# Side-chain replacements in a minibinder for ATP synthase subunit delta

The target was ATP synthase subunit delta from Alphaproteobacteria.

Target sequence: MTNATKRRIASVERYANALFQLAKEAKVLETVSSELTKLRNLMEQDINMMSVVQNPSISKNRKINFFNLLSEKIEMSKLTNNFIGVIVKKNRVKYLLEIINSFDDLLSNLKGEKNATITSAKDLSEKEIKDIKSQLKDKFNSDFNIKIIVDKSLIGGLKIQVGSQMIDSSIKNQLQLLKEKMKEVA

Starting minibinder: SDDEEGMTPEERHVERLKFAERSADELYGPDPSDAEAKAAFARVLKKEFQEEYEQDLALEAAQ

Computed backbone of the complex, before any changes:
């Protein structure tokens, strides 16, 4: 891992920690989380928005104005909007999605939730996702923040990673349970 | 491409602390009802920048 990569990761974590602490002190963690989710969805769904965020030729003032318009549209709180202003002023807006993901990780850890990444050969329905989340909760006595990755090269239906590393016994149990559930839905 | 290019860790740290205070002032403005939020904003940013400075020093010492 290069020093440049270490500094990027630390910078992402620093900004996420700052927002998390501010939201926690103000008791608006869920509000900020909801606003960040709306922002992430808009940016991931619109390639033009990502182009603005990642383009170093667009001035800080233009980026600030862009985010002020988004803030009005999704009715962001003052804390969230002002924090994005800091990110823009420090020329860190290119890491905004990573910062949001890091914030979500901090919130999940506070709630005692575990992270699970599910790789599937096909798109999963909302019902299938709810079923998987319920099964994981029942099996591990923990709520899960679920991330879905579609990988059409995958053979055998589902691959599940719980937490930051794969846990062999947990993965075997999850795969068997979820494979049985997928057969029932089919 | 960063406004911090060419700075020593110490210079970068001083500028980041100034930035934290300036940003809180600019983003929250002078409204007394925001005074507590503004102070918390500056304080939390300074804390994170202090930790980043300590990491910068640690990386330098590892060379």
């Amino acid at each position: 891992m290069t020093n440049a990569t270490k500094r990027r990761i630390a910078s992402v974590e620093r900004y996420a920690n700052a927002l998390f602490q501010l939201a926690k002190e103000a008791k608006v963690l869920e509000t900020v989380s909801s606003e960040l989710t709306k922002l992430r969805n808009l940016m991931e769904q619109d390639i033009n928005m990502m182009s603005v965020v990642q383009n170093p030729s667009i001035s800080k003032n233009r980026k600030i104005n862009f985010f002020n318009l988004l803030s009005e549209k999704i009715e962001m709180s003052k804390l969230t909007n002002n924090f994005i202003g800091v990110i823009v002023k420090k020329n860190r807006v290119k890491y905004l999605l990573e910062i949001i993901n890091s914030f979500d990780d901090l919130l999940s850890n506070l709630k005692g939730e575990k992270n699970a990444t599910i790789t599937s050969a096909k798109d999963l329905s909302e019902k299938e996702i709810k079923d998987i989340k319920s099964q994981l909760k029942d099996k591990f006595n923990s709520d899960f923040n679920i991330k879905i990755i579609v990988d059409k090269s995958l053979i055998g239906g589902l691959k599940i990673q719980v937490g930051s590393q794969m846990i062999d016994s947990s993965i075997k149990n999850q795969l068997q349970l979820l494979k049985e559930k997928m057969k029932e839905v089919a | 491409s960063d406004d911090e290019e060419g700075m020593t860790p110490e210079e970068r740290h001083v500028e980041r602390l100034k930035f934290a205070e300036r940003s809180a002032d600019e983003l929250y403005g002078p409204d007394p009802s925001d005074a507590e939020a503004k102070a918390a904003f500056a304080r939390v940013l300074k804390k994170e920048f202090q930790e980043e400075y300590e990491q910068d020093l640690a990386l330098e010492a590892a060379q």

All structures here were computed, and every verdict on binding came from a prediction of the interface rather than a measurement.

Mutant 1. R12W replaced Arg12, in the binder's first helix, which sat near another positive residue, the target's Arg7. Built into the starting design, it greatly loosened predicted binding. Trp12 rested against the target's Lys90, but binder Glu4 lost its salt bridge to that lysine, and binder Leu27 lost touch with target Lys89. The bulky ring may have disturbed its surroundings enough to outweigh any relief from charge repulsion.

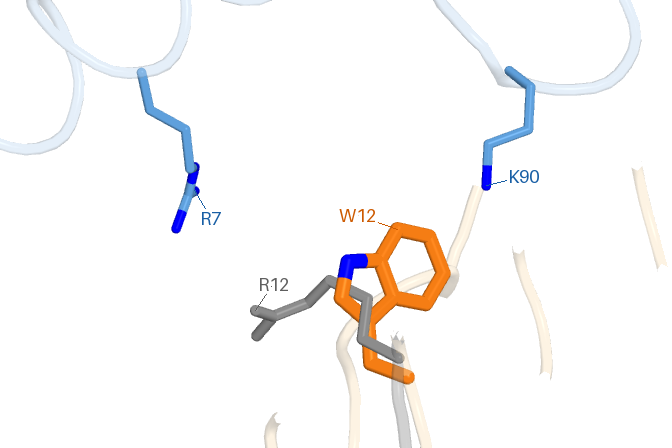
R12W with target Arg7 and Lys90, showing the old side chain in gray, the new one in orange and the target's residues in blue. Here and below, any dashes link polar atoms that lie close in one sampled model; the description keeps to bonds found in a majority of the models.

Mutant 2. E26W replaced Glu26, a first-helix residue that formed a salt bridge with the target's Lys89. The binder bearing it was predicted to engage the target far less tightly than the starting design. No reliable bound arrangement emerged, so there were no new contacts to inspect. A large neutral ring was probably a poor substitute for a carboxylate facing a lysine.

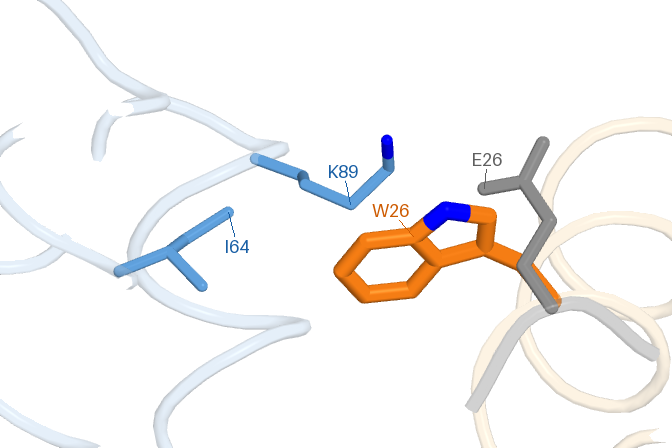
E26W with target Ile64 and Lys89.

Mutant 3. S1Y changed the binder's first residue, in a loop, whose backbone made a hydrogen bond to the target's Asn91. After the replacement, the binder was expected to bind about as before, and it was not kept. Tyr1 made the same bond, which suggested that the side chain mattered little to a contact made through the backbone.

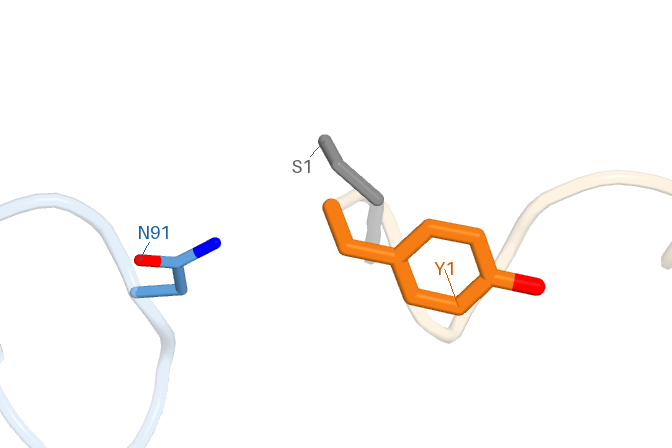
S1Y with target Asn91.

Mutant 4. F19D replaced Phe19, whose ring reached from the first helix to the target's Val86, Lys89 and Lys90. Next to the starting design, this mutant bound much worse in the prediction, and its position on the target was uncertain. Aspartate might seem a natural partner for lysines, but their long hydrocarbon stems, together with the valine, likely offered a greasy surface better suited to a phenyl ring.

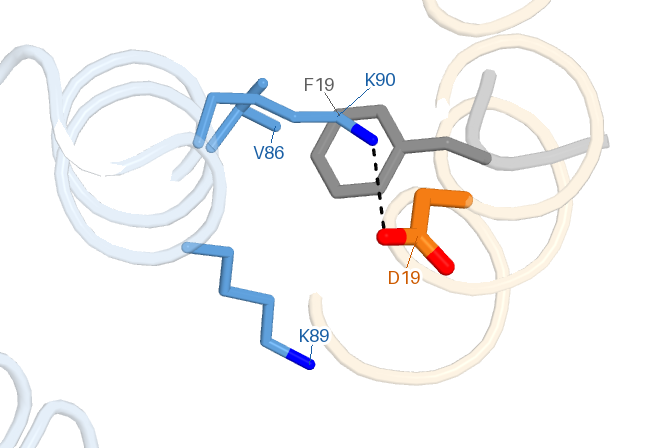
F19D with target Val86, Lys89 and Lys90.

Mutant 5. E48Y changed Glu48, in the binder's second helix, which lay against the target's Arg14, Asn17 and Ala18. Predicted affinity fell sharply, and the complex could not be modelled with confidence. Tyrosine removed a negative charge beside an arginine and added a rigid ring, and either could have hurt.

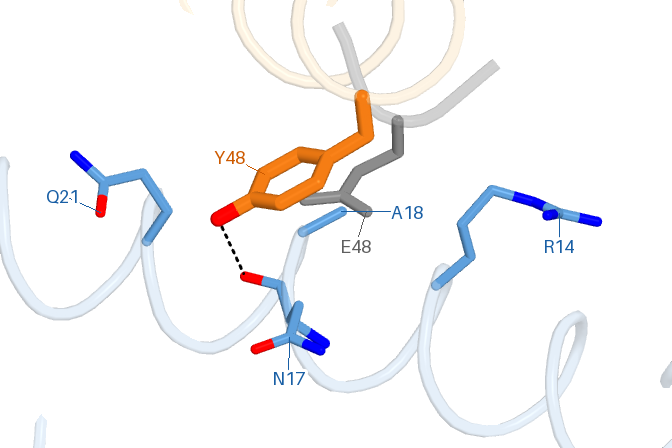
E48Y with target Arg14, Asn17, Ala18 and Gln21.

Mutant 6. K47Q replaced Lys47, a second-helix residue with no consistent contact with the target. Introduced into the starting design, it tightened predicted binding, and this mutant became the best design so far. Gln47 found no steady partner either, though binder Arg16 no longer sat close to target Arg92. Direct contacts did not explain the gain. One possibility is that shedding a positive charge helped against a target face rich in lysine and arginine.

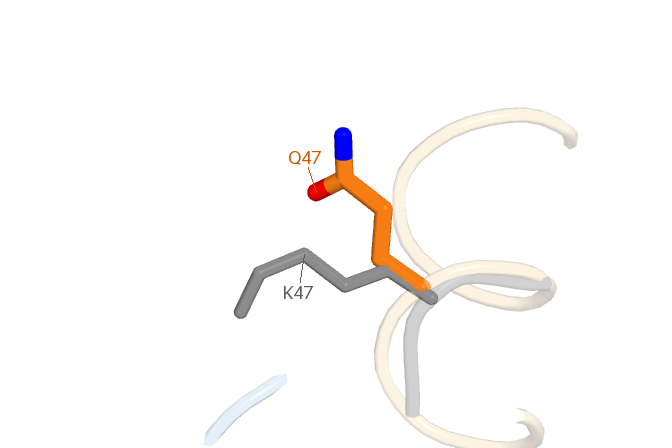
K47Q, with no target residue near enough to be drawn.

Mutant 7. S23D changed Ser23, in the first helix, which only grazed the target's Val86 and Lys89. The binder carrying it was predicted to hold the target far less tightly than the best design so far, and it had no dependable placement. Light contact did not mean spare room: aspartate may have been too large, or too costly to strip of water next to the valine.

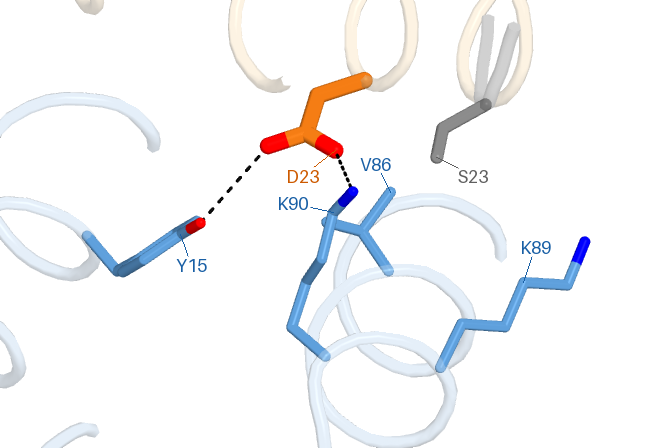
S23D with target Tyr15, Val86, Lys89 and Lys90.

Mutant 8. L45H replaced Leu45, which leaned from the second helix onto the target's Val86. Afterward, the binder was expected to bind much more loosely, and the prediction settled on no trustworthy complex. Leucine against valine is a simple hydrophobic pairing, and histidine's polar ring probably fitted it badly.

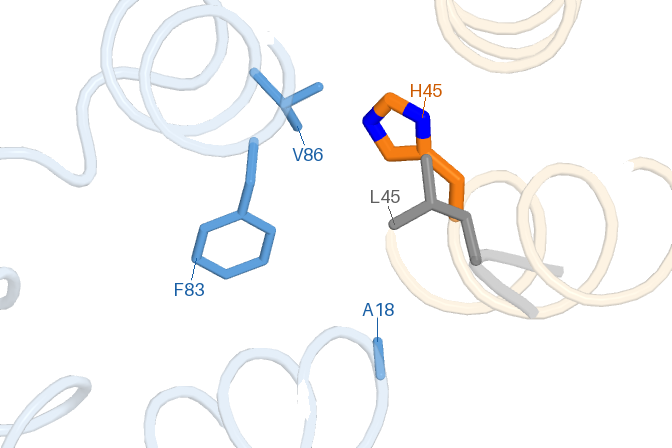
L45H with target Ala18, Phe83 and Val86.

Mutant 9. F49Y added a hydroxyl to Phe49, a second-helix residue that just brushed the target's Tyr15. Compared with the best design so far, the mutant was predicted to bind better, and it was carried forward with K47Q still in place. Tyr49 lay against Tyr15 and hydrogen-bonded to it, and binder Leu45 now reached Tyr15 too. Fuller engagement of that target ring was the likely benefit, and it came even though binder Arg16 was again near target Arg92.

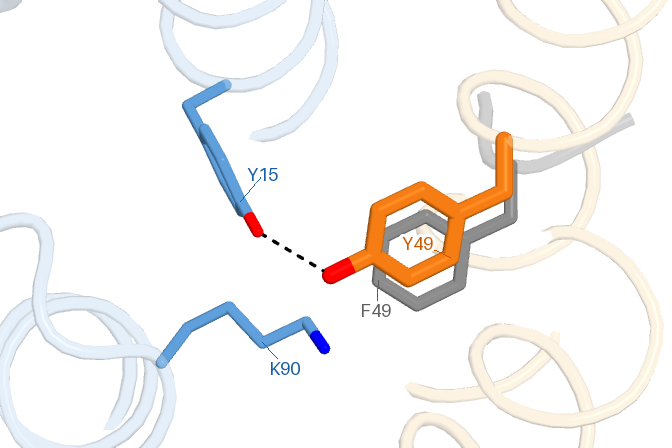
F49Y with target Tyr15 and Lys90.

Mutant 10. L27I swapped Leu27, in the first helix, for its isomer. The leucine had spanned the target's Asn82, Gly85 and Lys89. Computed affinity dropped steeply. Ile27 kept only Asn82, while binder Tyr28 lost Asn82 and binder Phe41 lost both Leu79 and Asn82. Isoleucine branches closer to the backbone, and that shape apparently could not fill the shallow space over the glycine without unsettling its neighbors.

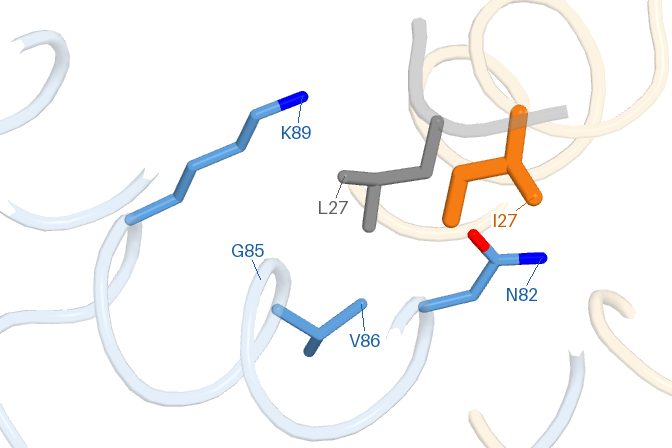
L27I with target Asn82, Gly85, Val86 and Lys89.

Mutant 11. F19K returned to Phe19 and its contacts with the target's Val86, Lys89 and Lys90. Placed in the best design so far, the replacement severely weakened predicted binding and left the docking in doubt. Repulsion from the target's lysines may have contributed, but since a negative charge had fared badly too, loss of the well-fitted ring was the simpler explanation.

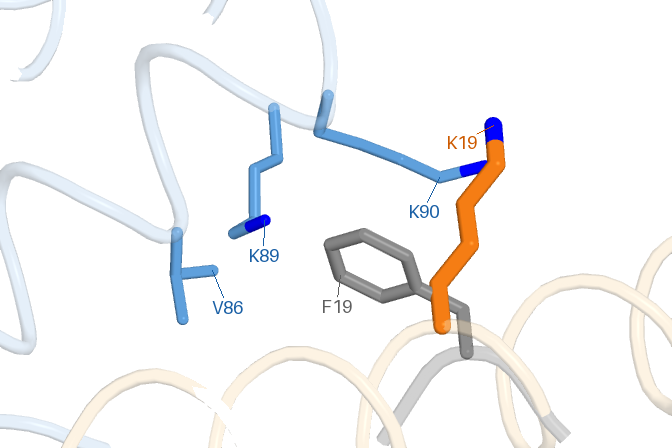
F19K laid onto the earlier design's pose, with target Val86, Lys89 and Lys90.

Mutant 12. D3A trimmed Asp3, in the binder's opening loop, which formed a salt bridge with the target's Lys90 in the best design so far. The binder bearing it was predicted to engage the target less tightly. Ala3 had no lasting contact, and neighboring Glu4 lost its salt bridge to target Arg92. The loop's acidic residues seemed to work together to hold it against this positive patch.

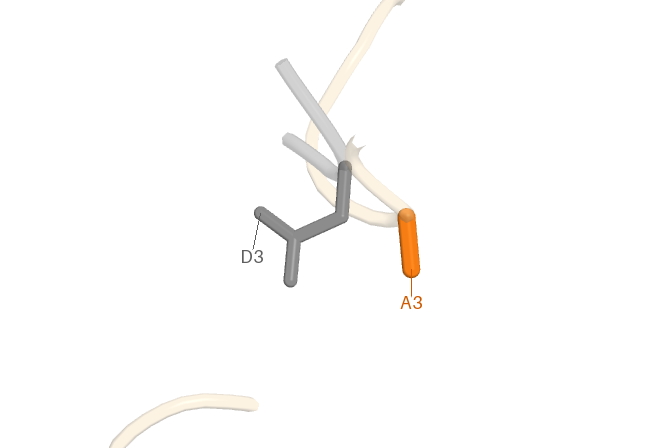
D3A, with the old binder laid onto the new pose and no target residue near enough to be drawn.

Mutant 13. R43K replaced Arg43, in the second helix, which made a salt bridge with the target's Glu25. With this change, the binder was expected to bind far more loosely. Lys43 kept the positive charge but made no steady contact with the target. Arginine's longer reach and broad hydrogen-bonding tip were probably needed to hold the glutamate.

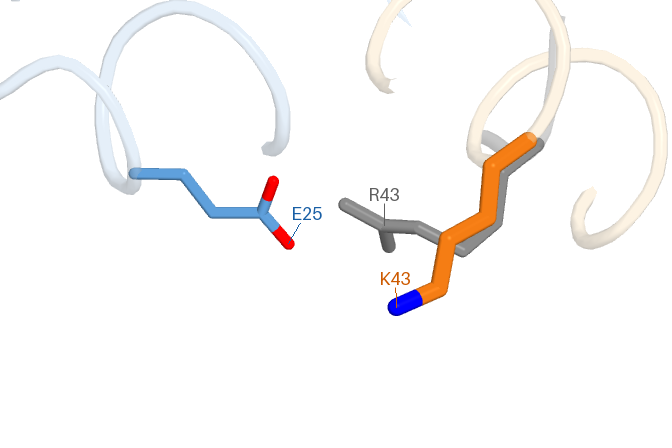
R43K with target Glu25.

Mutant 14. Y49W enlarged Tyr49, which touched and hydrogen-bonded to the target's Tyr15. Beside the best design so far, this mutant bound about equally well in the prediction, so the tyrosine stayed. Trp49 still lay against Tyr15, but the hydrogen bond and binder Leu45's contact with Tyr15 were gone. Elsewhere, binder Glu51 traded simple contact with target Arg14 for a salt bridge, and binder Asp34 settled against target Lys78. The hydrogen bond thus looked dispensable, perhaps because the larger ring or these other shifts compensated.

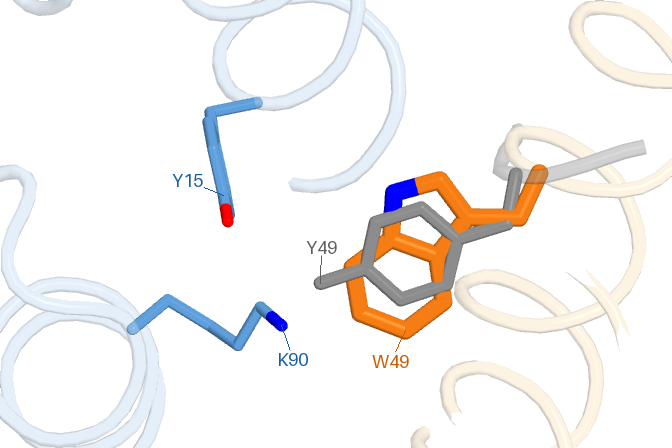
Y49W with target Tyr15 and Lys90.

Mutant 15. F19W put a larger aromatic in place of Phe19, the ring resting on the target's Val86, Lys89 and Lys90. Modelled affinity worsened greatly, and no convincing bound structure appeared. Taken with the aspartate and lysine mutants, this suggested that the site needed phenylalanine's size and shape as well as its hydrophobicity.

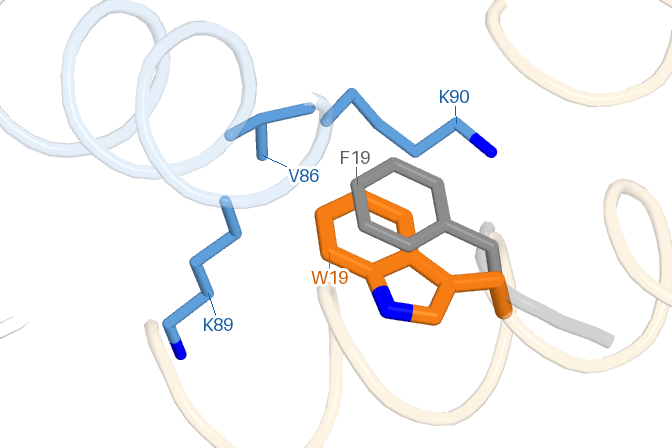
F19W with target Val86, Lys89 and Lys90.

Mutant 16. Y28L replaced Tyr28, in the first helix, which lay along the target's Lys78 and Asn82. Engineered into the best design so far, it loosened predicted binding by a wide margin, and the binder could not be placed reliably. Leucine presumably lacked the reach and flat face with which tyrosine covered the lysine's stem and the asparagine.

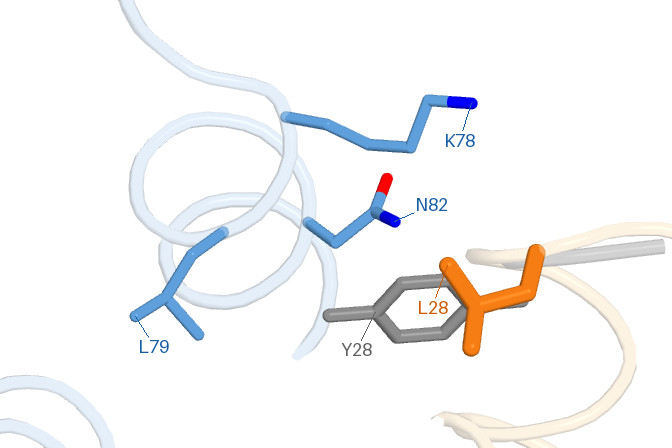
Y28L laid onto the earlier design's pose, with target Lys78, Leu79 and Asn82.

Mutant 17. E48Q neutralized Glu48, which touched the target's Arg14, Asn17 and Ala18 and by now also formed a salt bridge with Arg14. The resulting binder was predicted to engage the target far less tightly than the best design so far. Gln48 kept Asn17 and Ala18 but lost Arg14, as did binder Glu51, and binder Glu4 lost its salt bridge to target Arg92. A new hydrogen bond from binder Gln47 to target Gln21 did not make up the difference. Because glutamine is nearly the same size as glutamate, the missing charge was the likeliest cause, here and in E48Y.

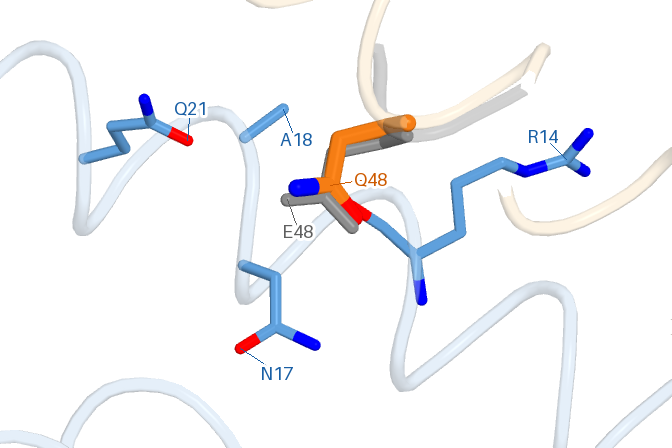
E48Q with target Arg14, Asn17, Ala18 and Gln21.

The best design overall was mutant 9, carrying K47Q+F49Y. It had a confidently modelled interface and was predicted to bind far better than the starting minibinder.

Final sequence: SDDEEGMTPEERHVERLKFAERSADELYGPDPSDAEAKAAFARVLKQEYQEEYEQDLALEAAQ

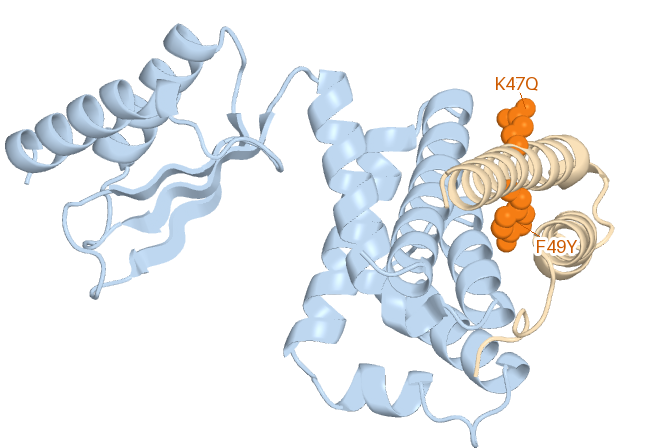
The whole final complex, with the target in pale blue, the binder in pale orange and the side chains changed by K47Q+F49Y as orange spheres.

The predictions favored a closely fitted hydrophobic center. On the binder, that meant Phe19 and Leu45 around target Val86, Leu27 over target Gly85, and Tyr28 along target Lys78 and Asn82. Binder Phe41 and Val44 also made broad contact, meeting at target Leu22, though neither was varied. At binder position 49, tyrosine was preferred to phenylalanine against target Tyr15, and tryptophan did about as well as tyrosine.

Around that center, the predictions favored complementary charges: binder Asp3 for target Lys90, Glu26 for Lys89, Glu48 for Arg14, and Arg43, rather than lysine, for Glu25. Neutral glutamine was preferred to lysine at binder position 47. The changes to avoid were removing those charge pairs, putting charged or polar groups beside target Val86, adding a bulky ring at binder position 12, and assuming that a similar side chain would fit, since even leucine to isoleucine was predicted to be costly.